The target is an EthD domain-containing protein from Rhodococcus.

Target sequence: MTESCSHPRTDMIKLVLWGVRKPETLHADYYQGNHVAHGDLVRGAPEDFRTSIKRYTQSYVFDAAYGDPSLQHIDSVSELWYESVEAAAASFAHPYYQQVVQPDGARFADESRNIVHFATEDVLGRPVLRGQGIKVHLSLTGAAGTAPQDLAAFLDAVYNESGSGLDHLLGRARSSLLPGAPVLSGIPPTVYESYWLDGEADIPSFQRYARVVLDRGQHAGVLVRHDSFYLLCRERRVLDSIEP

Starting minibinder sequence: MKYKIDIDIKEPGPFNSSQFFKLMAQAVEKLEENGISGPSDEEFLEVFIQKIKKFLKKNGLDPDDYLY

Backbone model:
């Protein structure tokens, strides 16, 4: 069955890497290494490697904390869409990954601090991409006993009540931790949402919305406040074979 | 109050993103050695999780810190 252009495929599996730069690496040098050069290596990869990756986006986190100095601990978010967990695994077993991509990433990443997990994505509002747009990742770590669907219902409730306060929202998606799949991290995100904003002028309205989410979630006991955060990013779509 | 990413910043150990992806590739290789091509996600995950558990045990690490 052909999907309509307003309902992108949501049955894919996403591999998510929350990247941290080596301690001695300047933020700008991480941008050049990861956001530019590394992406170019993947874009120029052999066809049999590239076609297994249905979409690859990089989120380059701003150096400016915008009032949240904890943002200095995450420098990028890499998201890779595959048709299955097995397809992702085959991609990482590919000789191009092992001989070219992995060694390149090792030059700038603090691999001991990276977070890696799988997720399923629900597209809640298909993004209209703009050249000066901002992508925000709002990540929630669920409190003990809180499943991804509990956080999703909570996020739906807050959005239904307060989402109209977001200025120029261009898109929204939700990524939920894949049950039963291994995670590289001590504290994985249970659910994160991605928001596409039209520009930097729209950041203050997002910050107010994010505070509502985090404050209400803490008071409701559904999230761990100190493990929940948001990141302000520029997005690069390195590969995209998924039709709008 | 500050919003802070509480990434557990312990001393570097043998289990990092390179090792995570290496174990993933080894699970693919193991399935191929057993004559299984195109496994289901469940078949793949079973092998991948066993590879991770074996690696963690060998290095004195707790699987509960890495398996969700």

All structures and effects on binding described here come from computed models of the complex, not from measurements.

The first round introduces Lys4Arg, Asn16Asp, Asp41Asn and Tyr68Glu into the binder, and the modelled interaction is essentially unchanged. Asn41 keeps a hydrogen bond to the backbone of target Val85 but loses the one to Glu86. Asp16 brings a like charge near target Glu111, and Glu68 gives up the tyrosine's contacts with target Val183 and Pro188. The starting design remains the reference.

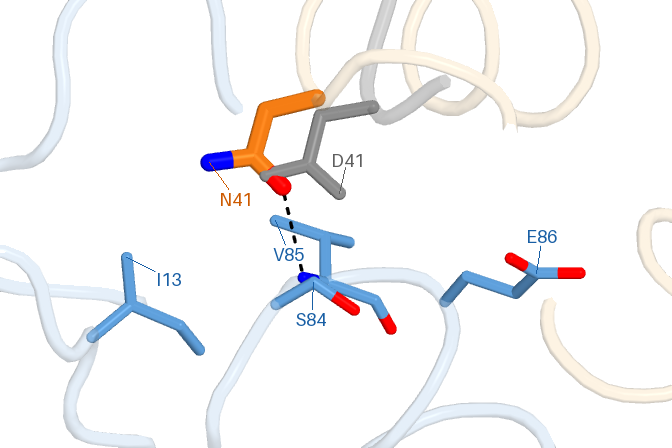
Asp41Asn beside target Ser84, Val85 and Glu86, with the old side chain gray, the new one orange and target residues blue. In every panel, a dashed line is a polar contact in that particular model; the text counts only contacts that most of the models share.

Round 2 combines Ile9Met, Phe21Leu and Ile52Leu, giving a far poorer predicted binder. Phe21, in the binder's first helix, reaches target Leu15, Leu17, Phe92, Tyr97 and Val116, whereas the smaller leucine retains only Phe92. An underfilled hydrophobic pocket is a likely cause, although Leu52 also loses target Pro182.

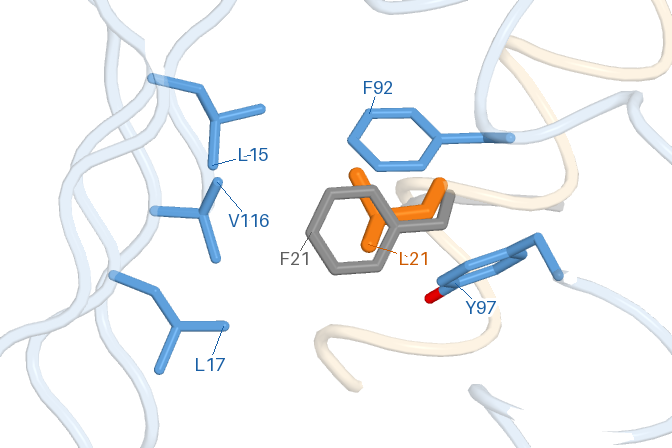
Phe21Leu with target Leu15, Leu17, Phe92, Tyr97 and Val116.

With Phe21Ile, Ala25Trp and Val28Trp in round 3, the modelled interaction gets much weaker. Both tryptophans extend the contact along the target's helical surface, and Trp28 hydrogen-bonds to target Glu86. Ile21, however, loses target Leu15, Leu17 and Val116, suggesting that added surface contact cannot replace a filled pocket.

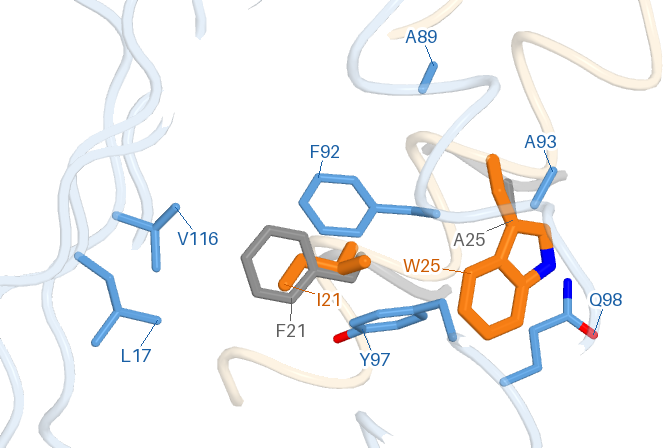
Phe21Ile and Ala25Trp with target Leu17, Phe92, Ala93, Tyr97 and Val116.

Round 4 makes Phe48Leu, Ile52Val and Tyr68Arg, and the variant is a poorer predicted binder. In the second helix, Leu48 still meets target Pro182, but the shorter Val52 does not. Arg68 also lets go of target Val183 and Pro188, so thinner hydrophobic cover over this target loop may be responsible.

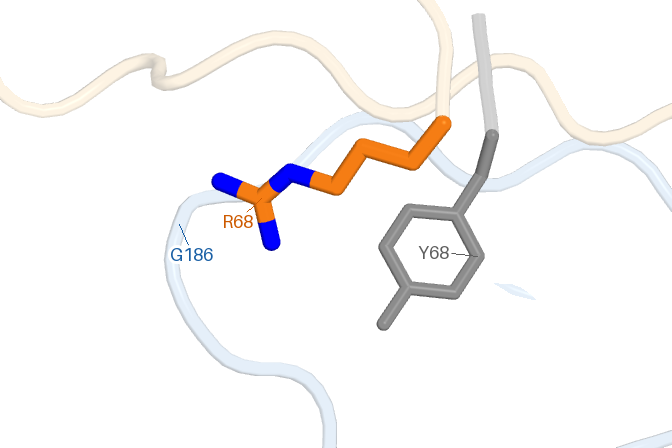
Tyr68Arg near target Gly186, with the old binder superposed on the new pose.

Ile5Met, Asn16Tyr and Met24Ile follow in round 5 and greatly weaken the modelled interaction. The binder cannot be placed reliably, so its new contacts are unknown. In the reference, flexible Met24 lies against target Ala89, Phe92 and Phe118, a space that branched isoleucine may fit badly.

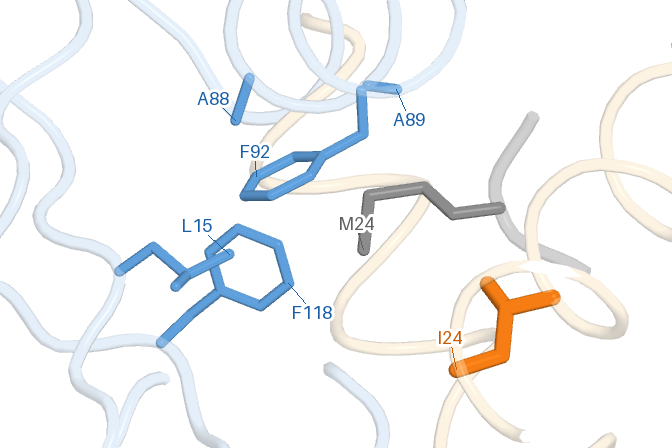
Met24Ile, superposed on the reference pose, with target Ala89, Phe92 and Phe118.

Round 6, with Met1Asp, Ala25Leu, Leu45Arg and Tyr68Arg, yields a much poorer predicted binder. No dependable binding mode emerges. Arg45 may put a charge where leucine touches nonpolar target Val85 and Ala181, and Leu25 adds bulk opposite target Ala93.

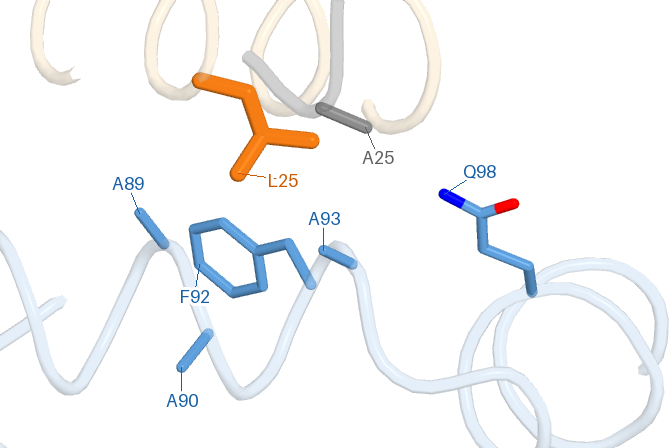
Ala25Leu with target Ala89, Phe92 and Ala93.

Round 7 introduces Phe15Met, Val28Tyr and Tyr68Arg, and the modelled interaction gets stronger. Val28 touches only target Ala89 and Ala93, while the tyrosine also covers Glu86 and Ala90. A broad ring plausibly suits this alanine-rich helix face, though its effect is not isolated. Met15 preserves the contact with target Leu184. Arg68 again makes no lasting contact, so the tyrosine there appears dispensable. This variant becomes the reference.

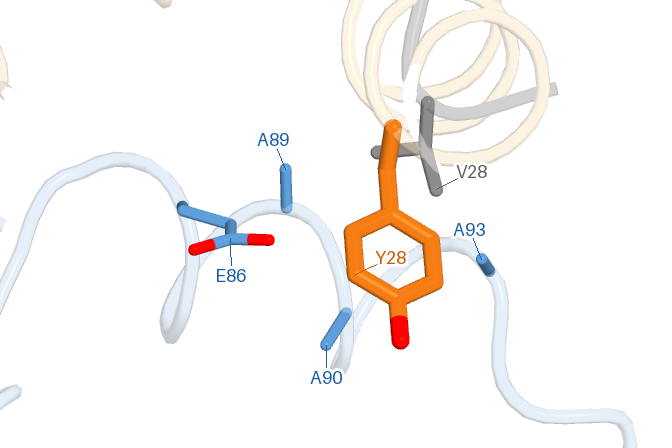
Val28Tyr with target Glu86, Ala89, Ala90 and Ala93.

In round 8, Ile9Val, Ile36Ala, Phe44Glu and Ile49Val produce a far poorer predicted binder. Its placement is uncertain. Phe44 rests against target Val85, Glu86 and Ala89, so a glutamate there would remove a hydrophobic surface and could repel Glu86.

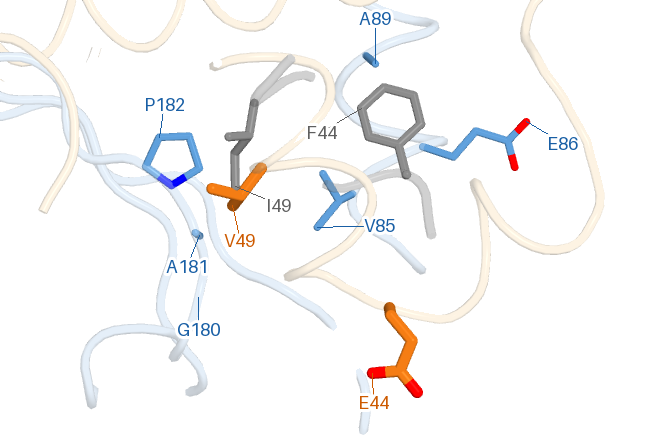
Phe44Glu and Ile49Val, superposed on the reference pose, with target Val85, Glu86, Ala89 and Pro182.

Round 9 applies Asp6Glu, Ile7Leu, Phe20Ile and Phe44Leu, and the modelled interaction weakens sharply. Leu44 keeps the same target neighbors as the phenylalanine. Ile20 holds target Leu184 and gains Ser185 but loses Val116 and Pro182, which suggests that the aromatic ring is needed to bridge the target's strand and loop.

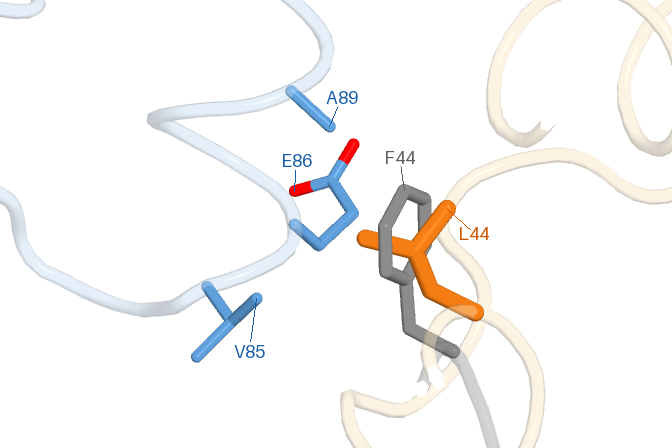
Phe44Leu with target Val85, Glu86 and Ala89.

Lys10Tyr, Phe21Trp and Ala25Pro make the round 10 variant a much poorer predicted binder. The model gives no trustworthy arrangement. Tryptophan may be too large for the pocket that holds Phe21, and proline, lacking a backbone NH, may distort the binder helix opposite target Phe92 and Ala93.

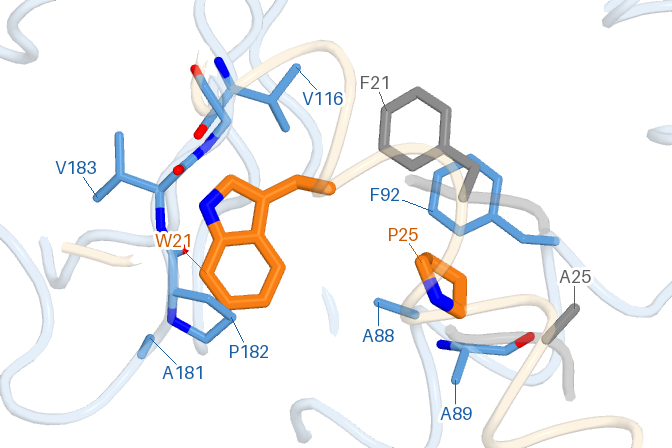
Phe21Trp and Ala25Pro, superposed on the reference pose, with target Ala89, Phe92 and Val116.

Round 11 brings Pro12Ala, Asn16His, Phe20Leu and Leu45Phe, and the modelled interaction gets weaker. Phe45 adds contacts with target Phe118, Leu178, Gly180 and Pro182. Yet Leu20, like isoleucine before it, loses target Val116 and Pro182, and binder Ser18 no longer hydrogen-bonds to target Gln102. These losses may outweigh the gain.

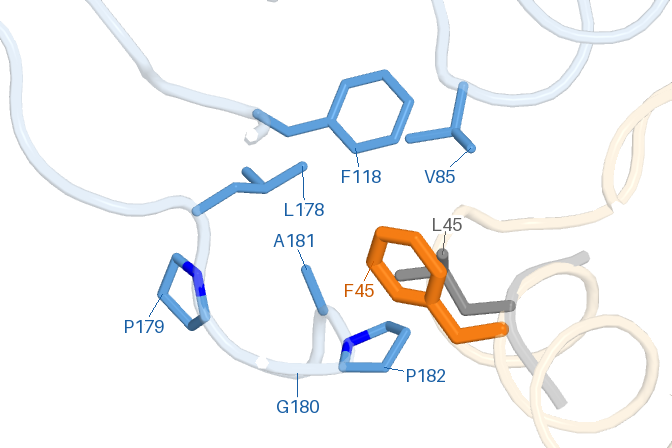
Leu45Phe with target Val85, Phe118, Leu178, Ala181 and Pro182.

The round 12 substitutions, Lys10His, Tyr28Ile and Asp41Val, give a poorer predicted binder. Ile28 misses target Ala90 and Ala93, consistent with a benefit from the broader ring. Val41 cannot accept the aspartate's hydrogen bond from the backbone of target Val85. A new backbone hydrogen bond from His10 to target Arg113 apparently does not compensate.

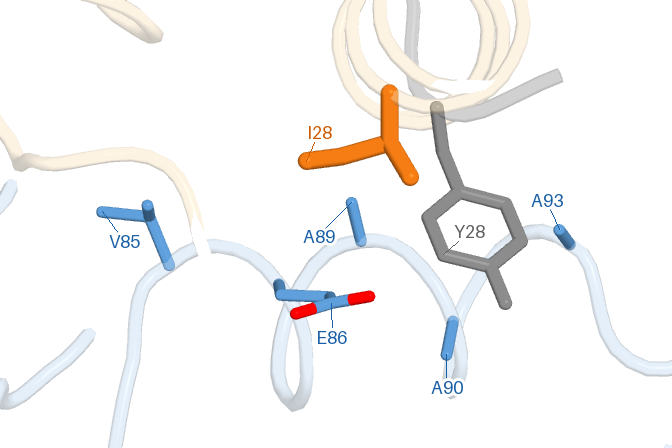
Tyr28Ile with target Glu86, Ala89, Ala90 and Ala93.

Under Asp6Lys, Ser17Glu and Asp41Val in round 13, the modelled interaction gets far weaker. Glu17 retains the serine's hydrogen bonds to target Glu111 and Asn114 but sets its carboxylate near Glu111. Binder Glu32 also approaches target Glu86. Repulsion at both sites may compound the loss of the hydrogen bond at binder position 41.

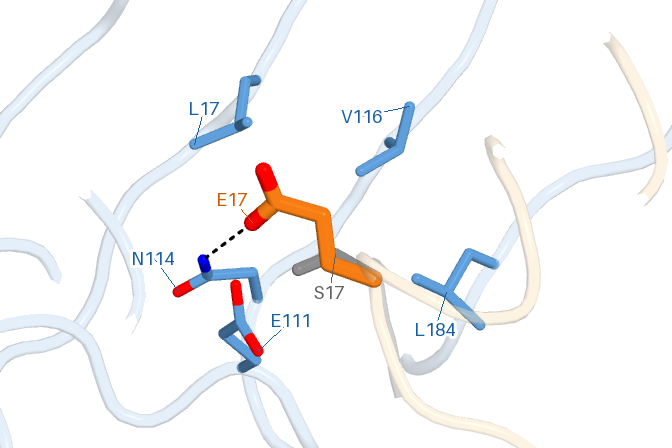
Ser17Glu with target Glu111 and Asn114.

Round 14 tests Met15Lys, Asn16Phe and Phe20Tyr, and the result is a far poorer predicted binder. The complex is too uncertain to show new contacts. Lys15 would bring a charge to target Leu184, and Tyr20 a hydroxyl to the nonpolar site formed by target Val116, Pro182 and Leu184.

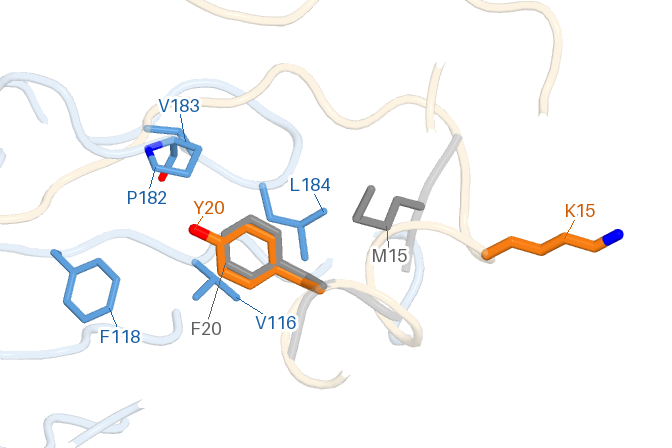
Phe20Tyr and Met15Lys, superposed on the reference pose, with target Val116, Pro182 and Leu184.

Asp6Glu, Phe20Lys, Asp41Lys and Phe44Ile come together in round 15, and the modelled interaction is much weaker. Again the binder finds no reliable position. Lys20 would place a charge in that same nonpolar site, and Lys41 cannot accept the hydrogen bond from target Val85.

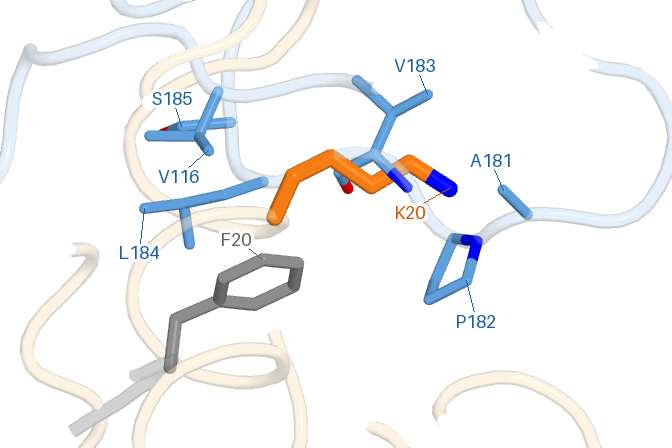
Phe20Lys, superposed on the reference pose, with target Val116, Pro182 and Leu184.

Round 16 combines Pro12Glu, Asn16Thr, Asp41Asn and Ile49Ser, giving a better predicted binder. Asn41 keeps the hydrogen bond to target Val85 and adds contact with Ile13, while Thr16 touches target Ser112 as well as Glu111. Ser49 only grazes the target loop, but as the binder resettles, its Tyr66 regains a backbone hydrogen bond to target Val183 and its Leu67 meets Pro182. Asp41Asn also appears in the unchanged first round, so it cannot be credited alone. This variant becomes the reference.

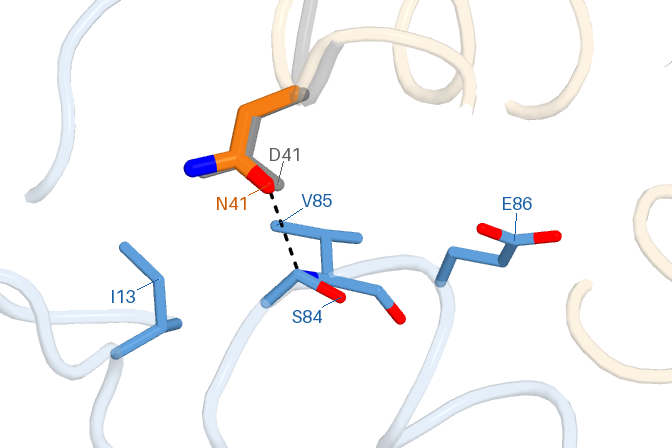
Asp41Asn with target Ile13, Ser84, Val85 and Glu86.

The round 16 design is the best predicted binder overall and has a confidently modelled interface. It carries Pro12Glu, Phe15Met, Asn16Thr, Val28Tyr, Asp41Asn, Ile49Ser and Tyr68Arg.

Final sequence: MKYKIDIDIKEEGPMTSSQFFKLMAQAYEKLEENGISGPSNEEFLEVFSQKIKKFLKKNGLDPDDYLR

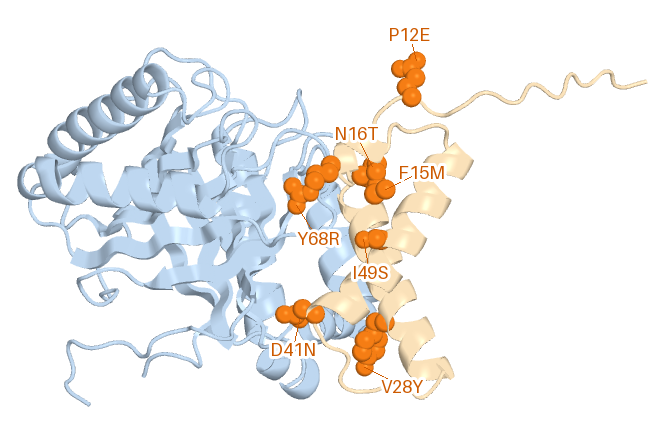
The final complex, with the target pale blue, the binder pale orange and side chains that differ from the start as orange spheres.

Although no substitution is tested alone, the predictions favor a hydrophobic center built on binder Phe20 and Phe21. Phe20 spans target Val116, Pro182 and Leu184, while Phe21 fills the pocket lined by target Leu15, Leu17, Phe92, Tyr97 and Val116. Around them, the favored binder has Met24, a small residue at 25 and a broad tyrosine at 28 against the target's alanine-rich helix. Nonpolar side chains at binder positions 44 and 45 cover target Val85, and those at 48, 52 and 67 cover Pro182.

At the rim, the predictions favor binder serines at 17 and 18 for hydrogen bonds to target Glu111, Asn114 and Gln102, and aspartate or asparagine at 41 for the backbone of target Val85. They disfavor replacing either central phenylalanine, putting charges on the nonpolar face, placing proline in the first helix, or setting glutamate close to target Glu86 or Glu111.